The target is a HEAT repeat domain-containing protein from a Candidatus Bathyarchaeota archaeon: MEKWQEELLELIRNNQFREVVNRAVKIAKETGRYDEVARFLIGAGSGAGCRDEESAIMLIQEAEKIARDATVRDLARRAITVIRS

The starting binder is a nanobody (VHH) of 118 residues: QVQLVESGGGLVQAGGSLRLSCAASGSTLSIYRMGWYRQAPGKERELVAAIKLFSDRTYYADSVKGRFTISRDNAKNTVYLQMNSLKPEDTAVYYCAAADVLSDDDYWGQGTQVTVSS

Backbone model:
């Protein structure tokens, strides 16, 4: 796992979801790795790290905004549907 | 990759209880749902119980409601199925399954045999 992923995962484990979003946006801008960051947020929002549906949807909505690839944007939308089902 | 290991199966008399465990390991970050399926000889695999890992929302097949309880322990990435008031009709191989938002395919364990004698 890369350093930026470990950093975000630690924030998720500590329920610091606003800070996860802020840090993820900065990482995407600094590295240019938009779709990699987006996929990470989709996973974190969909997985066992989030205990609150609102926080999960917030993370995934931010991932959709970050993503450049249409496939990754579609994945974000599908993940939100999964959460709400 | 995710690996699922089931345990807790065995032989039990009708009316008895068993507790199944499923431990998930590997790249579990994007796993959003875990559950138990069962398959009796000559029958199709059926969903028994499932739990959404971020909300703890649960689902039960009608045939097990009130008798089976699914739960989890996030610290260990482990899901449990408490099986009470067991009936011979519950005899099956029980499989743990995990759904990953980043993959089209579910992950499956090898299965654990539950046999309920009358």
């Amino acid at each position: 796992m890369e350093k930026w992923q470990e950093e975000l995962l630690e924030l998720i484990r500590n329920n610091q979801f606003r800070e996860v979003v802020n840090r993820a946006v900065k990482i995407a801008k600094e590295t240019g790795r938009y779709d990699e960051v987006a996929r990470f947020l989709i996973g974190a929002g969909s997985g066992a790290g989030c205990r609150d549906e609102e926080s999960a949807i917030m993370l995934i909505q931010e991932a959709e905004k970050i993503a450049r690839d249409a496939t990754v944007r579609d994945l974000a939308r599908r993940a939100i549907t999964v959460i709400r089902s | 990759q995710v690996q699922l290991v089931e345990s807790g199966g065995g032989l039990v008399q009708a009316g008895g209880s068993l507790r199944l465990s499923c431990a998930a390991s590997g790249s579990t970050l994007s796993i959003y749902r875990m559950g138990w399926y069962r398959q009796a000889p000559g029958k199709e695999r059926e969903l028994v119980a499932a739990i959404k890992l971020f909300s703890d929302r649960t689902y039960y097949a009608d045939s097990v409601k009130g008798r089976f309880t699914i739960s989890r322990d996030n610290a260990k990435n482990t899901v449990y199925l408490q099986m009470n008031s067991l009936k011979p009709e519950d005899t099956a191989v029980y499989y743990c399954a995990a759904a990953d938002v980043l993959s089209d395919d579910d992950y499956w364990g090898q299965g654990t045999q539950v046999t309920v004698s009358s």

The site is mostly helical. One target stretch runs from R39 through S46 into a loop, and another runs from L75 to the terminal S85. Numbering is sequential along each chain, with no antibody scheme.

At the start, the binder's CDR1 rests on target F40, G43, A44 and V82. CDR2 meets C50 and the target's last few residues, while CDR3 lies against S46, L75 and A79. All structures and effects on binding here are computed predictions, and none is measured.

## Variant 1: S30->R

Binder S30, in CDR1, sits against target G43. With S30->R, predicted binding deteriorates versus the running best, here the starting design. The binder can no longer be placed reliably. Glycine lets a partner come close to the helix backbone, which probably leaves little room for arginine.

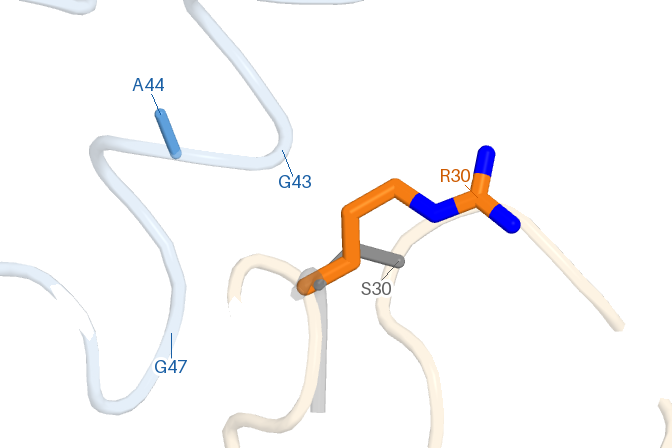
S30->R near target G43, A44 and G47, with the old side chain gray, the new one orange and target residues blue. Dashes in these pictures mark polar contacts in a single prediction; the text counts only contacts that most of the models share.

## Variant 2: V101->P

Binder V101, in CDR3, contacts target S46 and A79. The V101->P variant should bind less tightly than the running best. No dependable arrangement of the complex emerges. Proline restricts the backbone and removes its amide hydrogen, so it may distort the loop.

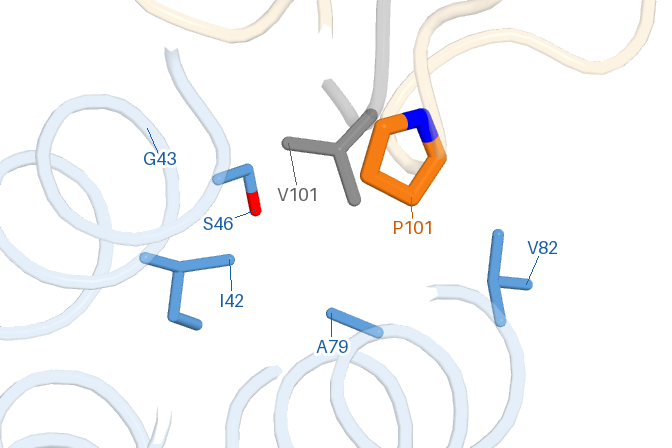
V101->P beside target I42, S46, A79 and V82.

## Variant 3: L102->N

Binder L102, also in CDR3, leans on target L75. In silico, L102->N should lower affinity. The docking becomes uncertain, plausibly because a polar amide is a poor partner for a leucine side chain.

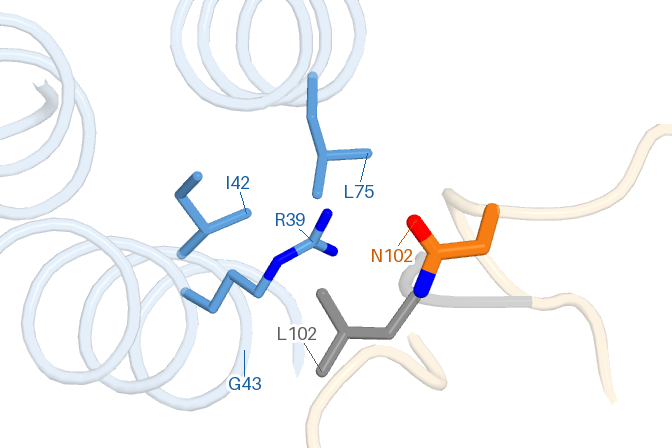
L102->N beside target R39, I42, G43 and L75.

## Variant 4: L29->M

Binder L29, in CDR1, rests on target F40 and A44. Once L29->M is made, the binder is expected to grip about as tightly as the running best. Methionine also reaches target L9 and G43, but the cost of ordering its flexible chain may offset that gain. Leucine stays.

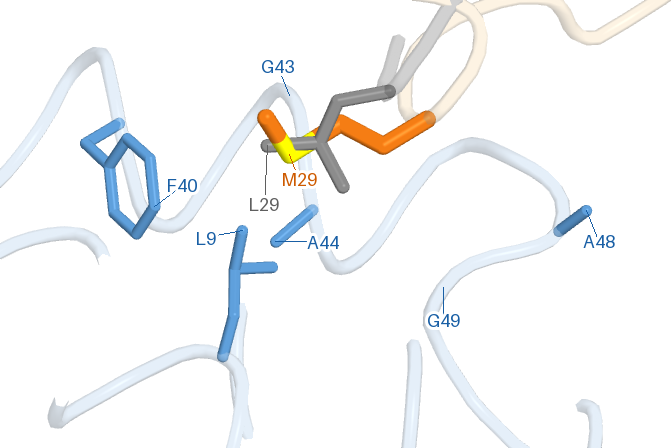
L29->M among target L9, F40, G43 and A44.

## Variant 5: K52->S

Binder K52, in CDR2, hydrogen-bonds to the backbone of target V82 and S85. With K52->S, modelled binding holds steady. Serine makes no lasting target contact, which suggests that the lysine's bonds add little net benefit, perhaps because water competes for them. The mutation is not kept.

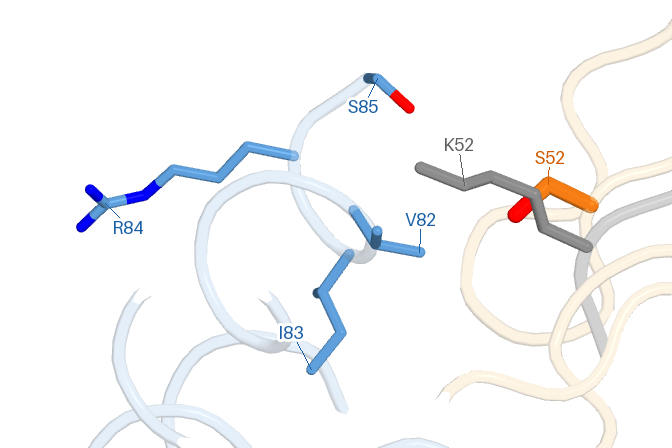
K52->S near target V82, I83, R84 and S85.

## Variant 6: V101->A

This mutation shortens the binder valine lying on target S46 and A79. The V101->A variant should bind more weakly than the running best. Its position on the target is unresolved. A lone methyl group probably fills too little of the space that valine occupies.

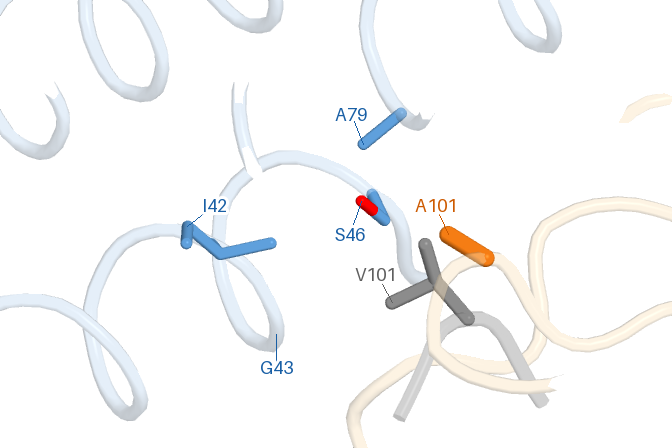
V101->A beside target I42, G43, S46 and A79.

## Variant 7: S30->Q

Glutamine replaces the binder serine next to target G43. By computation, S30->Q should reduce affinity. As with arginine, no trustworthy complex results. Since glutamine is neutral, size is a likelier shared cause than charge.

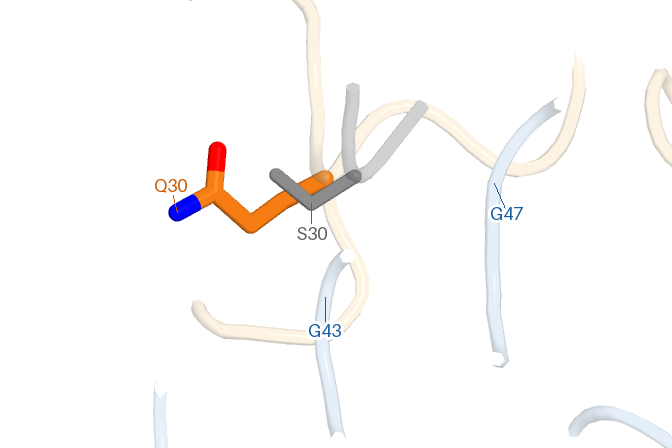
S30->Q near target G43 and G47.

## Variant 8: V101->L

Binder V101, against target S46 and A79, gains a carbon and has its branch moved outward. Once V101->L is made, the predicted grip is looser than that of the running best. The binder finds no clear seat. Leucine is hydrophobic too, so side-chain shape appears to matter here.

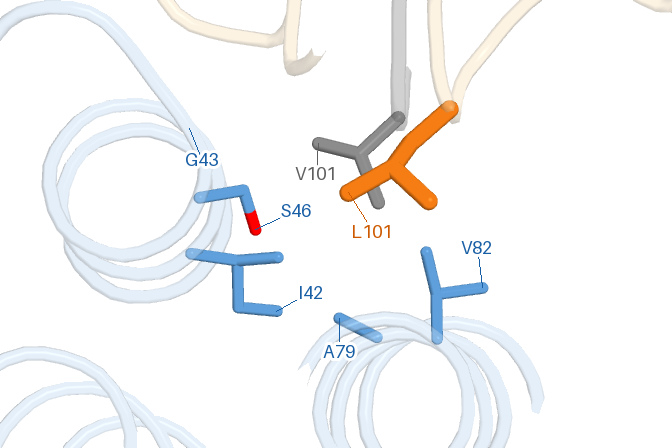
V101->L beside target I42, S46, A79 and V82.

## Variant 9: L29->Y

An aromatic ring replaces the binder leucine on target F40 and A44. With L29->Y, predicted binding improves greatly, and this variant becomes the running best.

Tyrosine covers target L9, F40, G43 and A44, and binder V101 now reaches target I42. Methionine touches the same residues as tyrosine without benefit, so the partners alone do not explain the gain. A broad, rigid ring may lie better over the small G43 and A44 while meeting F40.

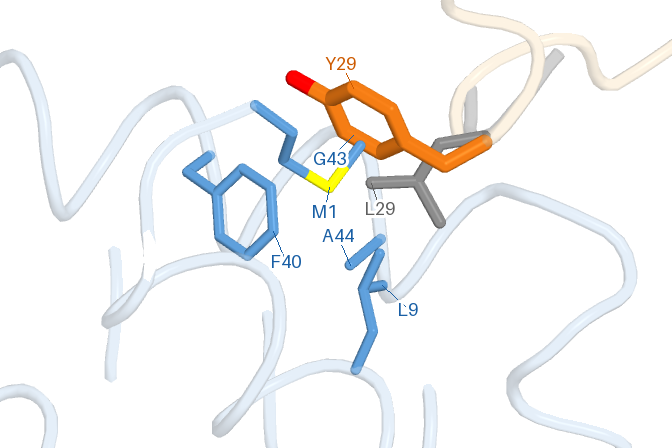
L29->Y among target M1, L9, F40, G43 and A44.

## Variant 10: S30->A

In the design now carrying Y29, binder S30 still abuts target G43. The S30->A variant should bind about as well as the running best. Alanine preserves that contact, suggesting that smallness matters more than the hydroxyl. Serine is retained.

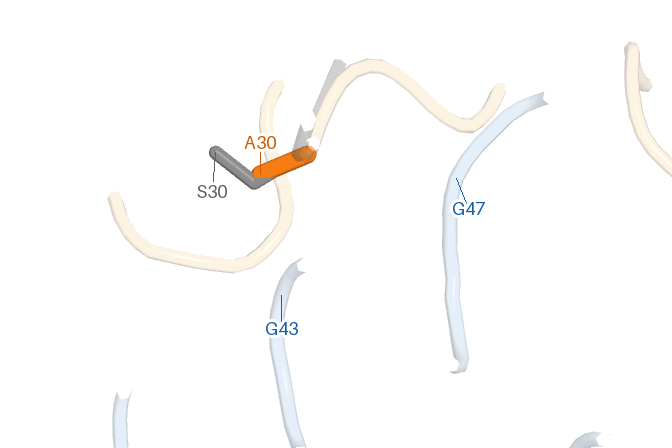
S30->A near target G43 and G47.

## Variant 11: Y29->V

Binder Y29 spans target L9, F40, G43 and A44. In silico, Y29->V should lower affinity sharply. Valine holds on to L9 and A44 but loses F40 and G43, and binder V101 parts from target I42. It is probably too short to cover this patch.

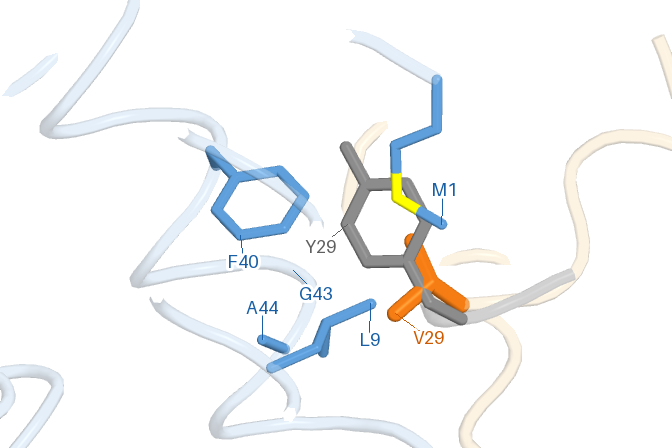
Y29->V among target M1, L9, F40, G43 and A44.

## Variant 12: V101->I

In the running best, binder V101 touches target I42, S46 and A79. Once V101->I is made, the binder is expected to grip more tightly, and the mutation is carried forward with Y29.

Isoleucine keeps those partners and adds target V82. In CDR2, binder F54 gains target S46, and binder S55 gains target D52. Unlike leucine, isoleucine shares valine's branch at the beta carbon, so it likely preserves the fit while extending the reach.

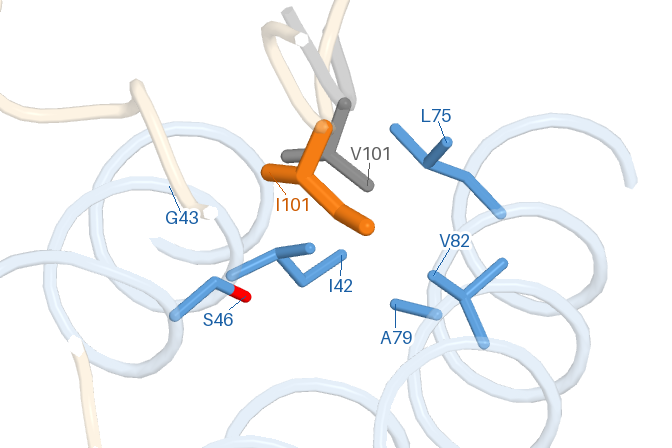
V101->I beside target I42, S46, A79 and V82.

## Variant 13: I31->R

Binder I31, in CDR1, only grazes target S46, G47 and A48. With I31->R, computed binding deteriorates severely. No convincing bound arrangement remains. The faint original contacts do not explain so large a loss, though a long, charged side chain may crowd the interface or disturb CDR1.

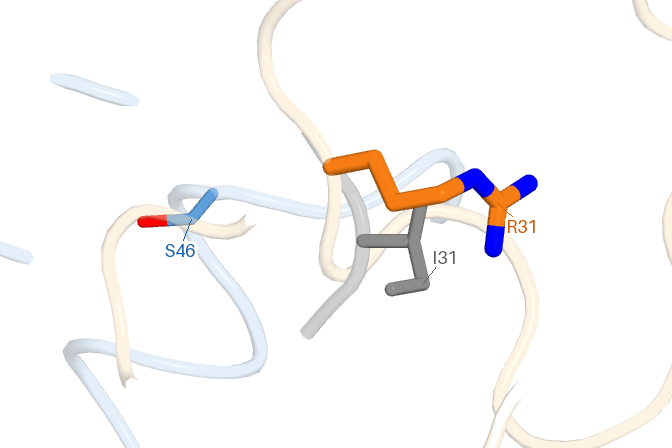
I31->R near target S46.

## Variant 14: I101->R

Binder I101 nestles among target I42, S46, A79 and V82. The I101->R variant should bind far less tightly than the running best.

Arginine keeps only S46 and A79. Contacts shift elsewhere too: binder I31 gains a backbone hydrogen bond with target A48, while binder F54 loses its own with target D52. Placing a charge in a largely nonpolar hollow is the likely cost.

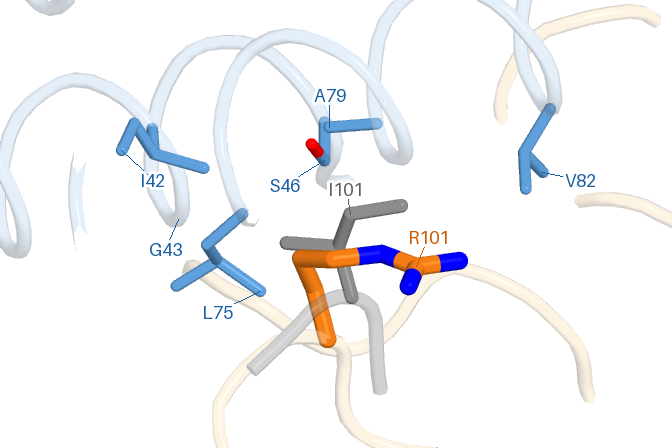
I101->R beside target I42, S46, A79 and V82.

## Variant 15: L53->P

Binder L53, in CDR2, touches target A48. In silico, L53->P should leave affinity about unchanged, and leucine stays.

Proline has no persistent target partner, and neighbouring F54 loses contact with target S46 and I83 and its backbone bond to D52. Meanwhile binder K52 and R57 gain hydrogen bonds to the backbone of target V82 and S85, respectively. These changes may roughly cancel.

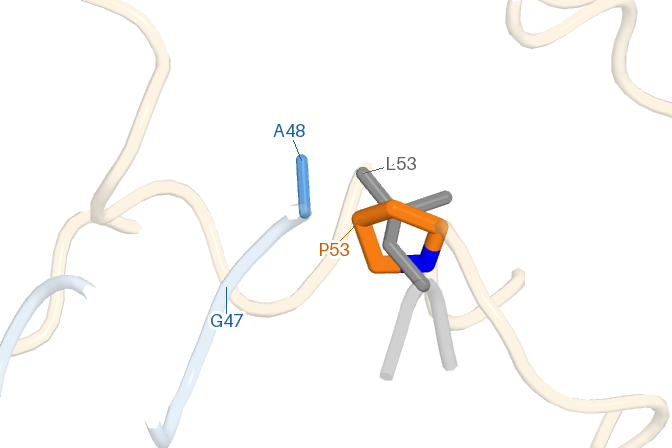
L53->P near target G47 and A48.

## Variant 16: F54->I

Binder F54, in CDR2, lies against target S46, E53, A56 and I83, and its backbone hydrogen-bonds to that of D52. Once F54->I is made, the modelled grip tightens, making this the running best.

Isoleucine contacts target S46, G47, D52, E53 and I83, giving up A56 and the backbone bond. Binder K52 gains hydrogen bonds to target V82 and S85, and binder S55 shifts from target D52 to E53. The smaller side chain may let CDR2 settle more snugly against the target loop.

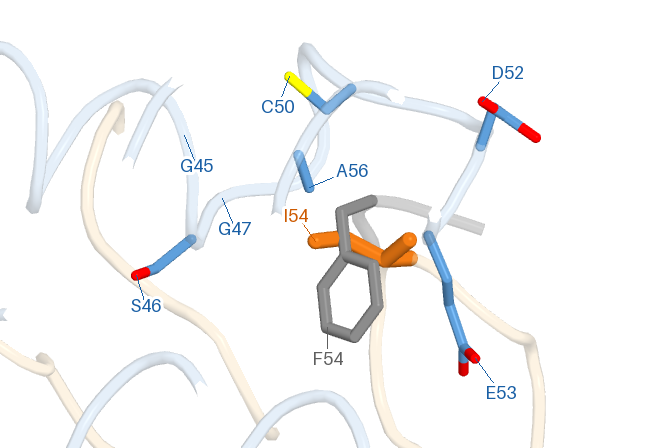
F54->I among target S46, G47, D52, E53 and A56.

## Variant 17: R57->K

Binder R57, in CDR2, hydrogen-bonds to the backbone of target S85. The R57->K variant should bind about as well as the running best. Lysine merely brushes S85, and binder K52 also loses a bond to that residue. These polar links again seem to contribute little. Arginine remains.

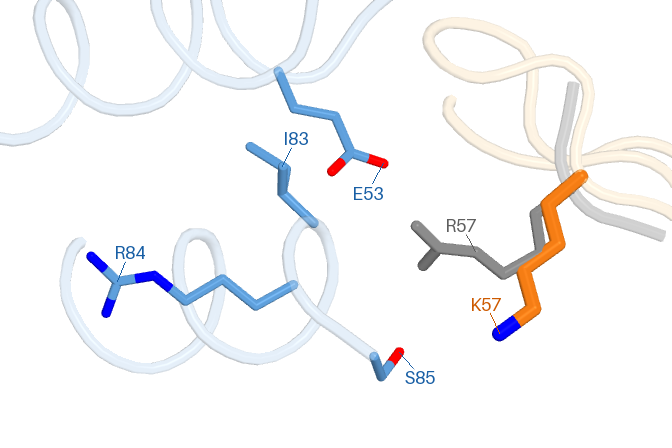
R57->K near target E53, I83, R84 and S85.

## Variant 18: Y29->S

Binder Y29 now contacts target M1, L9, F40, G43 and A44. By computation, Y29->S should weaken affinity. Serine only skims target L9, G43, A44 and G47, presumably leaving the hydrophobic patch poorly covered. Tyrosine stays.

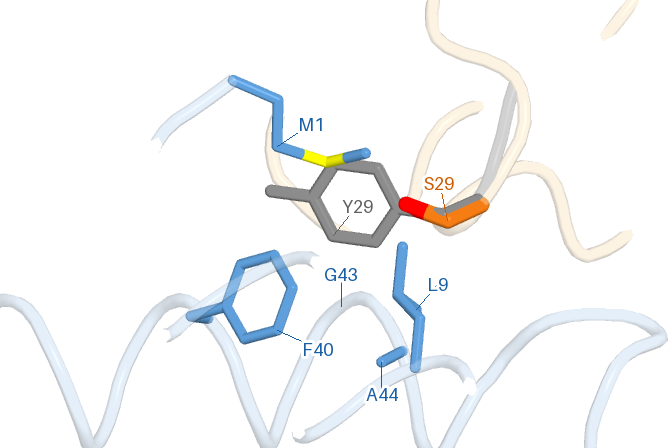
Y29->S among target M1, L9, F40, G43 and A44.

## The final design and what the target wants

The overall best is variant 16, which carries L29->Y, V101->I and F54->I and is predicted to bind far better than the start, with a confidently modelled interface.

Its sequence is: QVQLVESGGGLVQAGGSLRLSCAASGSTYSIYRMGWYRQAPGKERELVAAIKLISDRTYYADSVKGRFTISRDNAKNTVYLQMNSLKPEDTAVYYCAAADILSDDDYWGQGTQVTVSS

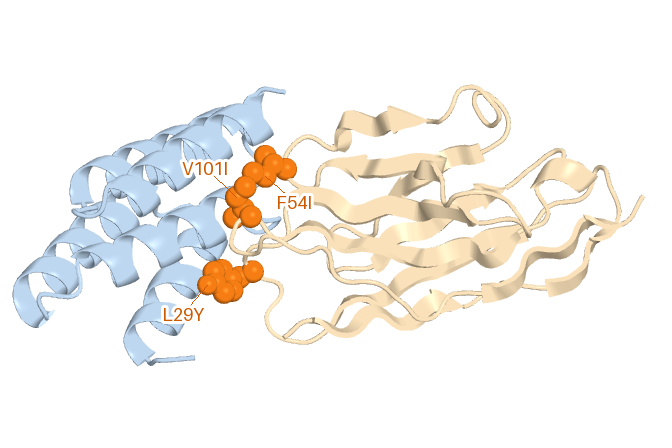
The final complex, with the target pale blue, the binder pale orange and the side chains changed by L29->Y, F54->I and V101->I as orange spheres.

The predictions favor well-fitted, largely nonpolar packing from all three binder loops. At position 29 they prefer tyrosine's broad ring over target L9, F40, G43 and A44, and leucine, valine and serine all fall short of it. At 101 they want a beta-branched hydrophobic residue against target S46, A79 and V82, with isoleucine ahead of valine. Alanine, proline, leucine and arginine are disfavored there. At 54 they prefer isoleucine to phenylalanine.

Around these anchors, the predictions favor a small residue, serine or alanine, at binder position 30 facing target G43, and leucine over asparagine at 102. They argue against long side chains at 30 and arginine at 31. Binder positions 52, 53 and 57 each tolerate the one substitution tried, so the hydrogen bonds to the target's C-terminal end appear to matter less than side-chain shape at 29, 54 and 101.